Student: Which part of the target does this nanobody cover?

Tutor: A mostly helical patch on a DUF4219 domain-containing protein from Agaricales, where small alanines lie beside a threonine and several positively charged side chains. Every structure and binding effect we discuss is computed, not measured.

Student: Here are the sequences, each numbered sequentially rather than by an antibody scheme.

Target: MSDTTSTNVYRIDPLLGAENYAVWKIKMTDILTDQSLLEYADGSSKPPEKDDAALAAWKTKDRKALSTIRLRVGDGPLVYIAGATTSKQAWDALSVDVRSA

Starting binder: EVQLVESGGGLVQPGGSLRLSCAASGRTSSIDLIGWFRQAPGQEREFVALIDWGGDITDYSDSAKGRFTISRDNAKNTVYLQMNSLKPEDTGVYFCAAIAANSVEFDYWGQGTQVTVSS

The predicted pose of the binder on its target:
């Protein structure tokens, strides 16, 4: 069986705007924490500089974090992160551009 | 404990294709990321391609992009590397390697399979 059952237990209402940002952020933080991906989104994990294998793994984990965030953002706010190439870029952009909109 | 066994290597002419397989056994549910590395004689091992075990996130080295495709068949606990448009510089031993769910290190390695691209 594929790993879709673990993805389904993380189903939350997508981010729609300022009206649901605070609750969305709490739930999204819990999802990322449970998957051991929060450190990529909050920037506390830095890409390694000298080990190509470790860098490849870091990039793959970061893209999983980015995908996890993007899949739970509604079409409207998605425009704020369409150009983000790291999970930290997306995480920060939503904090700046959606919370106050 | 996870065990990885590569197969599918061989001798091929430039421009040819090969498909490598990596069969995983043991505690395969603990695998988070799995992929391929290669090592040419006298050179350091280099990253080729990586896929998450349960999803569709992939990453490729610059030399692999556009020519190689990594895929998985989790019903068979197997990861594939489809290599097209092979060049002599692709020659080397190809290793399957995996990261467990609670790790950031490639802790599991196969024995390798030889790929030789020569006319």

How do they meet?

Tutor: In the binder's CDR1, Asp32 forms salt bridges with target Lys61 and Lys64, and Leu33 rests on Ala57, Thr60 and Lys61. In CDR2, Leu50 covers target Ala56 and Ala57, Asp52 meets Lys64, Ile57 lies against Thr60, Arg63 and Lys64, and Thr58 makes a backbone hydrogen bond to Arg63. Framework Phe37 and CDR3 Phe106 touch target Ala53, and framework Phe47 touches Ala56.

Student: Is Ala101 to Pro with Asn102 to Asp something I'd regret ordering, binding-wise?

Tutor: No, predicted binding improves, and this becomes the running best. In CDR3, Ala101 only grazed target Lys61; now Pro101 and neighbouring Ala100 both make backbone hydrogen bonds to it. Asp102 brushes target Ser36 and Lys61, where Asn had no steady contact. Proline may stiffen the loop and the negative charge may suit the lysine, but their effects can't be separated.

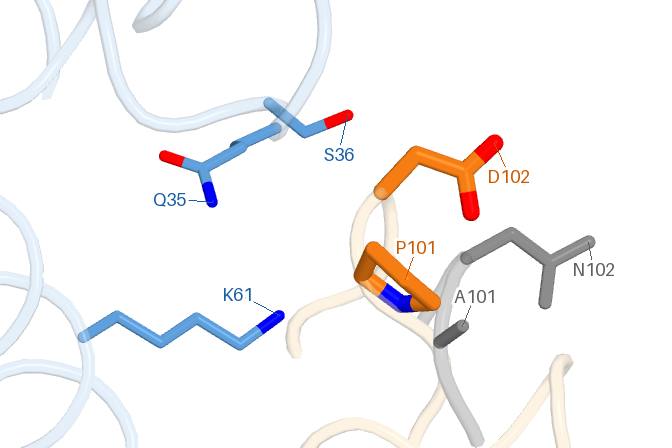
Ala101 to Pro and Asn102 to Asp near target Gln35, Ser36 and Lys61, with old side chains gray, new ones orange and target residues blue. The close-ups each come from a single predicted structure, whose polar contacts are dashed; the text follows the consensus of the predictions, so the two can differ.

Student: Is the variant with Leu50 to Gln and Asp102 to Gly predicted to bind more tightly than the running best?

Tutor: No, far more weakly, with no reliable pose. Gln puts a polar amide where leucine covered target Ala56 and Ala57, and Gly may loosen CDR3 beside Lys61. Either could be responsible.

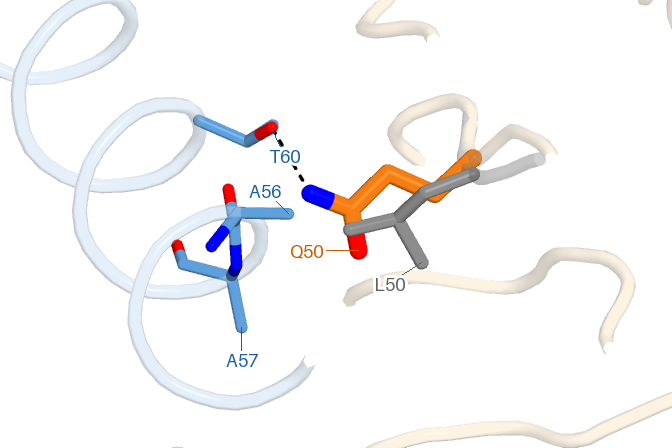
Leu50 to Gln with target Ala56, Ala57 and Thr60.

Student: Would Leu50 to Phe with Thr58 to Leu outcompete the running best?

Tutor: No, it is predicted to lose badly, and finds no dependable placement. A ring may be too bulky against target Ala56 and Ala57. Thr58 bonded to target Arg63 through backbone, so leucine's effect there is less clear.

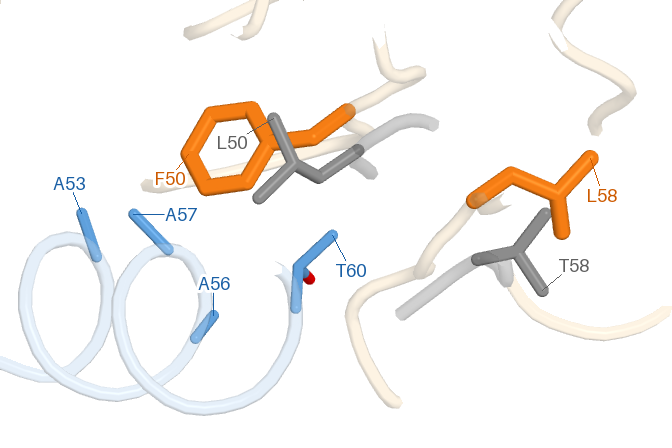
Leu50 to Phe and Thr58 to Leu with target Ala53, Ala56, Ala57 and Thr60.

Student: Is it a worse binder after Ile57 to Gln and Ser103 to Tyr?

Tutor: Yes, far worse in the prediction, and its position is uncertain. Ile57 lay along target Arg63 and Lys64, whose hydrocarbon stems probably prefer a nonpolar partner. Tyr might also crowd CDR3, where Ser103 made a backbone hydrogen bond to target Lys61.

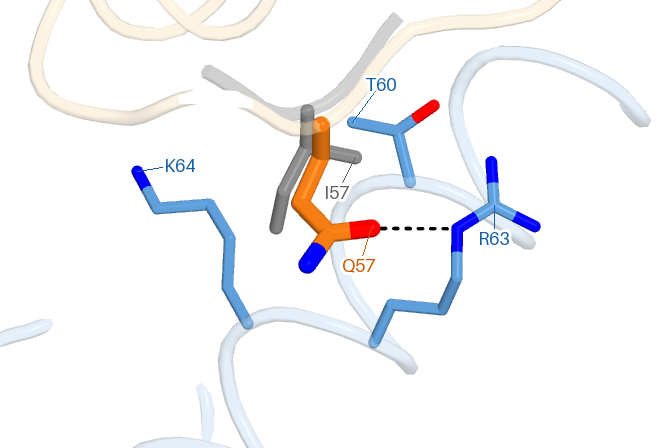
Ile57 to Gln with target Thr60, Arg63 and Lys64.

Student: Would I regret ordering Asp32 to Thr with Phe106 to Asn?

Tutor: Probably; predicted binding gets much worse, and no convincing complex emerges. Neutral Thr cannot form the salt bridges to target Lys61 and Lys64, and Asn removes the ring that covered Ala53. Both losses could matter.

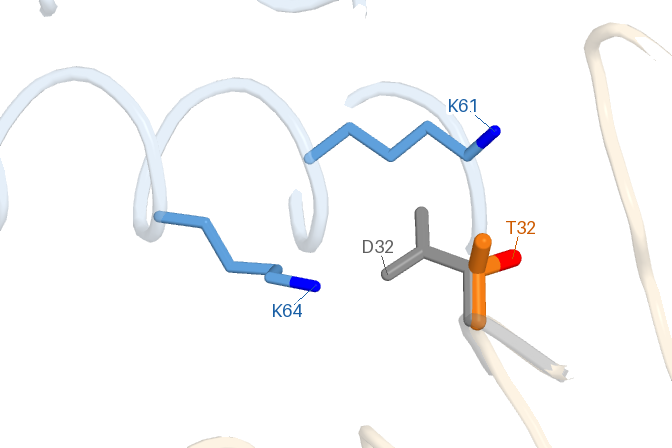
Asp32 to Thr with target Lys61 and Lys64.

Student: Does Leu33 to Ile with Phe106 to Leu bind more tightly?

Tutor: No, modelled binding is far weaker, with no trustworthy pose. Both edits stay hydrophobic, so shape may be the issue. Ile branches nearer the backbone than the leucine resting on target Ala57, Thr60 and Lys61, and Leu offers Ala53 less surface than Phe.

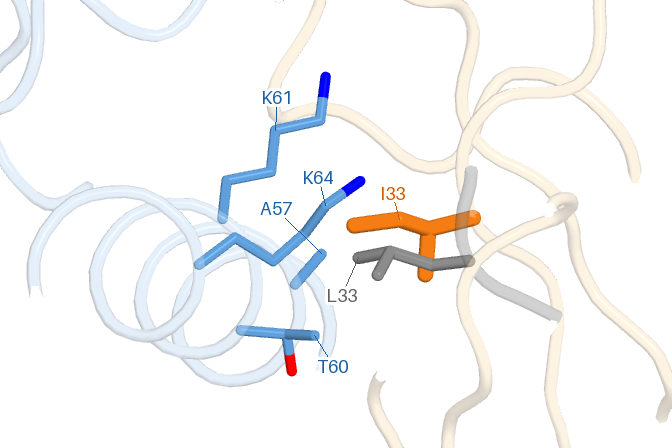
Leu33 to Ile with target Ala57, Thr60, Lys61 and Lys64.

Student: Would Leu50 to Phe with Ser103 to Tyr outcompete the running best?

Tutor: No, it is expected to lose heavily, and its docking is unresolved. Rings replace smaller side chains by target Ala56, Ala57 and Lys61, so crowding is plausible. Each edit has appeared with another partner, but neither alone.

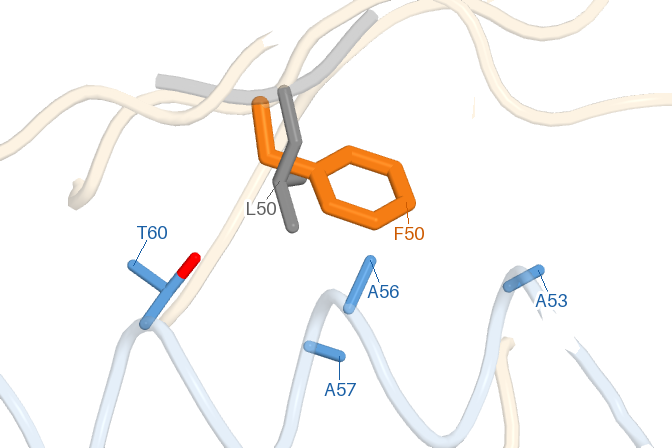
Leu50 to Phe with target Ala53, Ala56, Ala57 and Thr60.

Student: Is the binder worse after Leu33 to Gly and Asp59 to Leu?

Tutor: Yes, much worse by prediction, with no clear binding position. Gly removes the side chain that lay on target Ala57, Thr60 and Lys61. Asp59, in CDR2, only skimmed target Ala56, Lys59 and Thr60, but its charge may have suited that lysine.

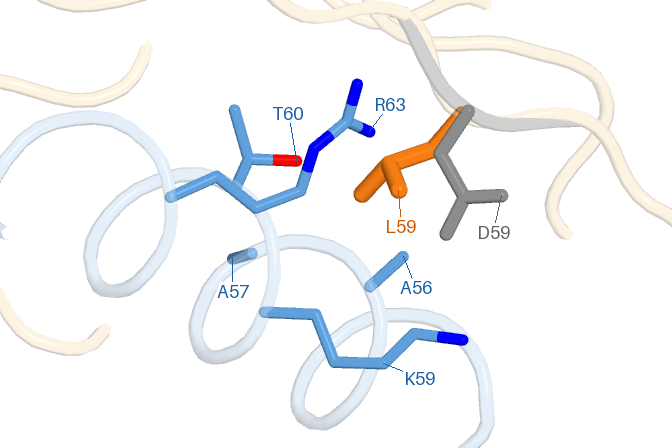
Asp59 to Leu with target Ala56, Ala57, Lys59, Thr60 and Arg63.

Student: Is Leu33 to Gly with Asp52 to Gln an order I'd regret?

Tutor: Probably; predicted binding gets worse. The pose shifts, Gly33 just grazes target Thr60, and Gln52 lies against Arg63 where Asp met Lys64. Binder Ile57 loses Lys64, and Thr58 loses its bond to Arg63. Binder Phe47 gains packing and a backbone hydrogen bond with the target's Asp52, and binder Asp59 forms a salt bridge with Arg63, but these apparently don't compensate.

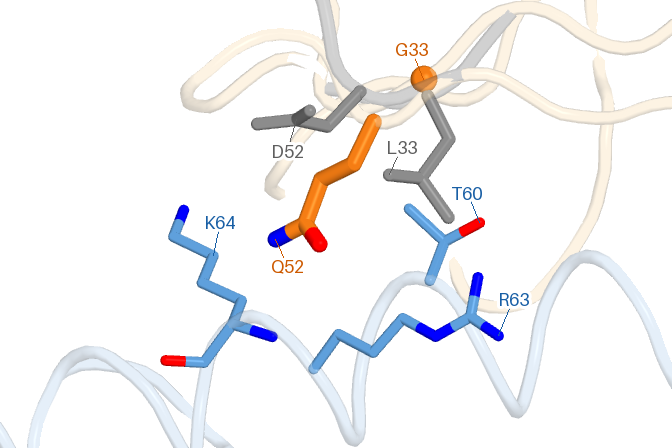
Leu33 to Gly and Asp52 to Gln with target Thr60, Arg63 and Lys64.

Student: Does Leu33 to Ala with Ile57 to Leu bind more tightly than the running best?

Tutor: No, predicted binding is weaker. In a shifted pose, Ala33 keeps target Thr60 but loses Ala57 and Lys61, Leu57 keeps only Arg63, and binder Asp52 leaves Lys64. Binder Phe47 again meets the target's Asp52, and Ile99 settles on target Ala57. Perhaps the shorter side chain at 33 lets the binder slide.

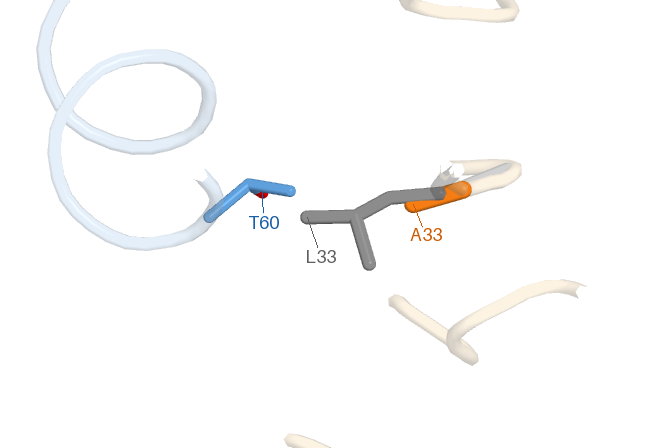
Leu33 to Ala with target Thr60.

Student: Would Leu50 to Arg with Asp59 to Tyr outcompete the running best?

Tutor: No, it is predicted to fall far behind, without a credible pose. Arg puts a long, charged side chain against target Ala56 and Ala57, while Tyr removes a negative charge near Lys59. Both make the binder more positive opposite an already positive patch, which may hurt.

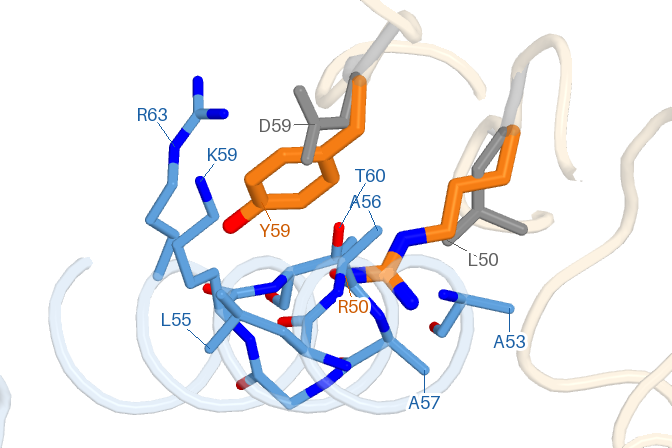
Leu50 to Arg and Asp59 to Tyr with target Ala56, Ala57, Lys59, Thr60 and Arg63.

Student: Is it a worse binder after Asp32 to Ser and Ser103 to Ile?

Tutor: Yes, predicted binding is far worse, and the placement is unreliable. Ser lacks the charge that paired with target Lys61 and Lys64. Ile adds nonpolar bulk where binder residue 103 bonded to Lys61, which might disturb the loop too.

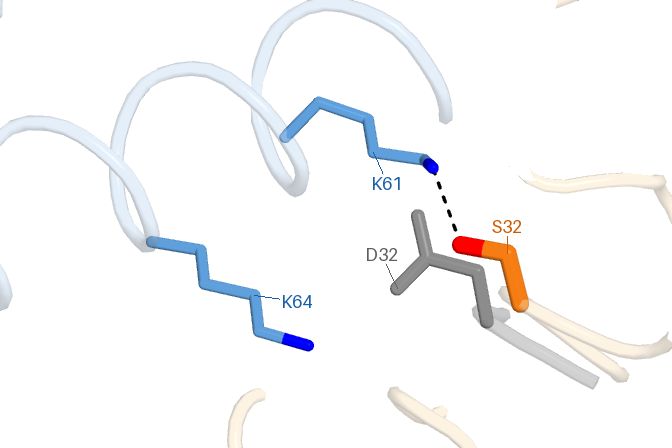
Asp32 to Ser with target Lys61 and Lys64.

Student: Would I regret Asp52 to Trp with Asp102 to Thr?

Tutor: Probably; computed binding drops sharply, and no firm pose appears. The binder gives up two negative charges, one by target Lys64 and one near Lys61, and the large Trp ring may not fit.

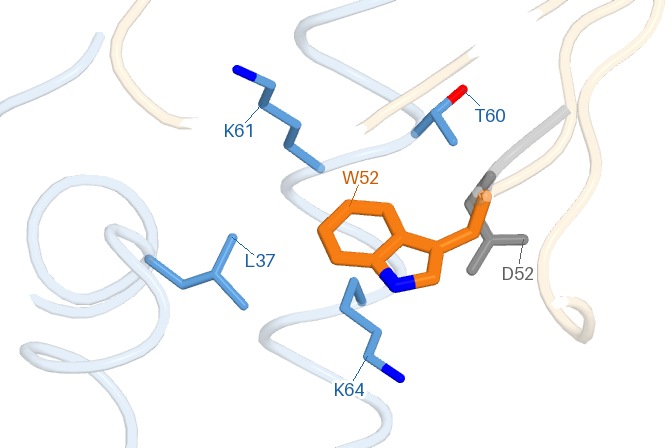
Asp52 to Trp with target Leu37, Thr60, Lys61 and Lys64.

Student: Does Asp32 to Leu with Ile57 to Gln bind more tightly?

Tutor: No, it is predicted to bind far more weakly, in no definite orientation. The chemistry looks reversed: a nonpolar group replaces the charge facing target Lys61 and Lys64, and a polar one replaces the hydrocarbon along Arg63 and Lys64.

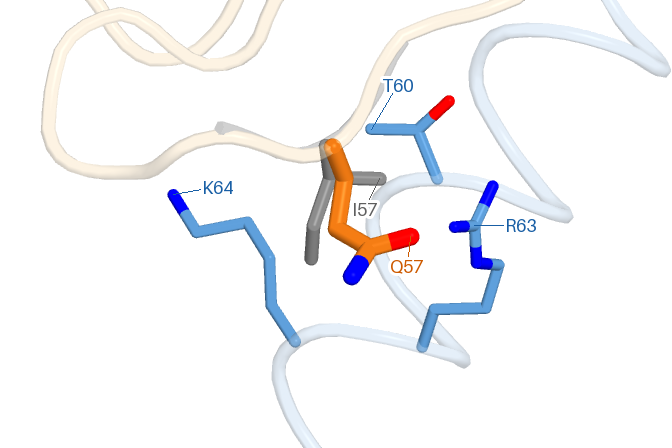
Ile57 to Gln with target Thr60, Arg63 and Lys64.

Student: Would Asp32 to Leu with Leu33 to Val outcompete the running best?

Tutor: No, it is expected to lose by a wide margin, with the complex poorly defined. CDR1 loses its charge for target Lys61 and Lys64, and the shorter Val may not span Ala57, Thr60 and Lys61.

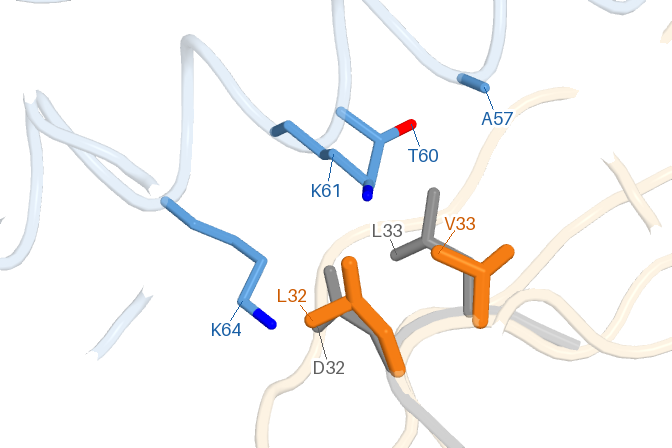
Asp32 to Leu and Leu33 to Val with target Ala57, Thr60, Lys61 and Lys64.

Student: Is the binder worse after Leu33 to Val and Asp102 to Thr?

Tutor: Yes, far worse as modelled, again without a dependable pose. Keeping Asp32 isn't enough here. Val may fit poorly against target Ala57, Thr60 and Lys61, though losing the charge at binder position 102 could also contribute.

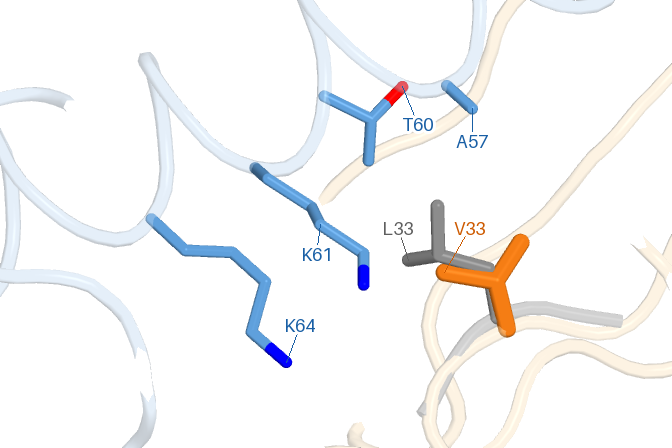
Leu33 to Val with target Ala57, Thr60, Lys61 and Lys64.

Student: Is Ile31 to Val with Ile57 to Leu something I'd regret ordering?

Tutor: No, predicted binding improves, making this the running best. CDR1 position 31 has no steady target contact before or after. Leu57 keeps target Arg63 and Lys64 and adds Thr60, which binder Leu50 now reaches too. Leucine's shape may fit better, though Val31 could help indirectly. This also suggests Ala33 was the trouble in the earlier Leu57 variant.

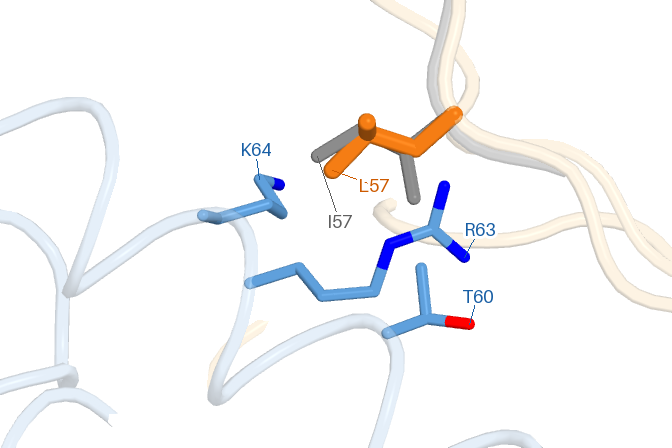
Ile57 to Leu with target Thr60, Arg63 and Lys64.

Student: Does Ile99 to Val with Ser103 to Thr bind more tightly than the running best?

Tutor: Yes, it is predicted to, and both CDR3 edits carry forward. Ile99 skimmed target Ala57 and Lys61, while Val skims only Lys61. Thr103 keeps the backbone hydrogen bond to Lys61. Binder Glu105 comes close to target Asp51, a pairing of like charges, so the contacts don't explain the gain.

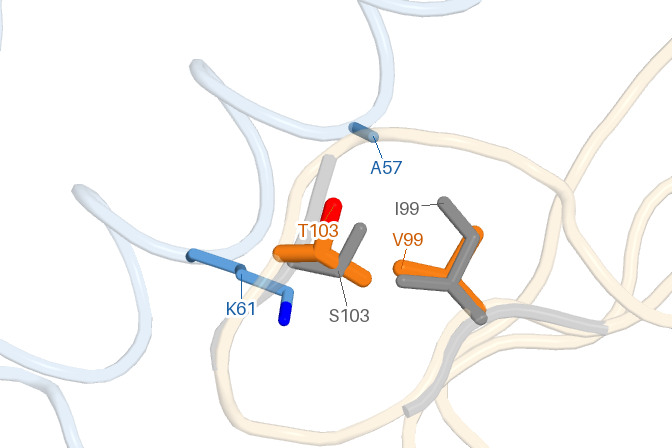
Ile99 to Val and Ser103 to Thr with target Ala57 and Lys61.

Student: Would Leu50 to Ala with Asp59 to Thr outcompete the running best?

Tutor: No, it is predicted to lose badly. Leu50 covered target Ala56, Ala57 and Thr60; Ala just grazes Ala56. Asp59 had by now formed a salt bridge with target Lys59; Thr makes a hydrogen bond instead and touches Ala56. The pose shifts, pulling binder Leu33 off Thr60 and Lys61, and Leu57 off Thr60. New contacts, from binder Asp32, Leu33 and Phe47 to target Thr60, Ala56 and Asp52 respectively, seem a poor exchange.

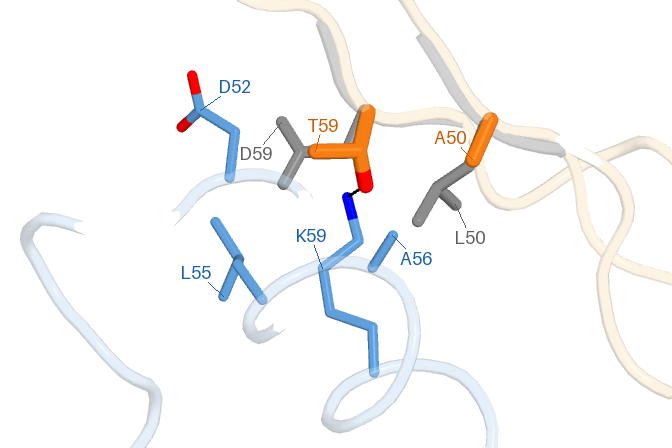
Leu50 to Ala and Asp59 to Thr with target Asp52, Leu55, Ala56 and Lys59.

Student: Which design is best overall?

Tutor: The one carrying Ile31 to Val, Ile57 to Leu, Ile99 to Val, Ala101 to Pro, Asn102 to Asp and Ser103 to Thr. It is predicted to bind far better than the start, with a confidently modelled interface.

Final binder: EVQLVESGGGLVQPGGSLRLSCAASGRTSSVDLIGWFRQAPGQEREFVALIDWGGDLTDYSDSAKGRFTISRDNAKNTVYLQMNSLKPEDTGVYFCAAVAPDTVEFDYWGQGTQVTVSS

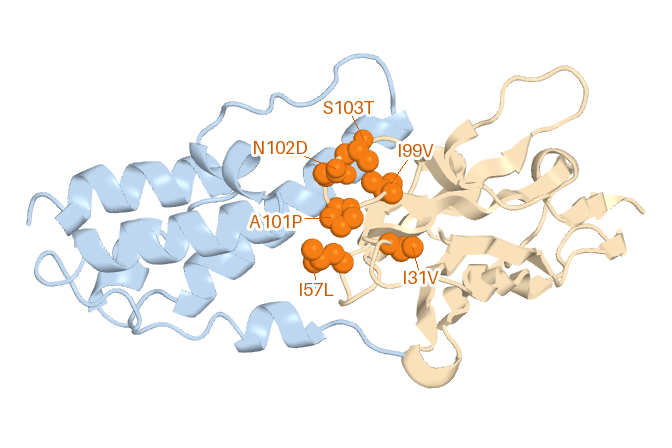
The whole final complex, with the target pale blue, the binder pale orange and side chains that differ from the start as orange spheres.

Student: So what does this target want from a binder?

Tutor: The predictions favor close nonpolar packing along the helix. Binder leucines at 33, 50 and 57 together cover target Ala56, Ala57, Thr60 and the stems of Lys61, Arg63 and Lys64. Binder Phe37, Phe47 and Phe106 surround target Ala53, and Val104 rests on Ala54, Ala57 and Trp58.

They also favor negative charge facing the lysines: binder Asp32 for target Lys61 and Lys64, Asp52 beside Lys64, and Asp59 for Lys59. Backbone hydrogen bonds complete the fit, from binder Thr58 to target Arg63, and from Ala100, Pro101 and Thr103 to Lys61.

Because edits came in pairs, individual preferences are inferences. Still, the predictions argue against replacing Leu33, Leu50 or Phe106, removing the aspartates at 32, 52, 59 or 102, making 57 polar, or putting a bulky side chain at 103.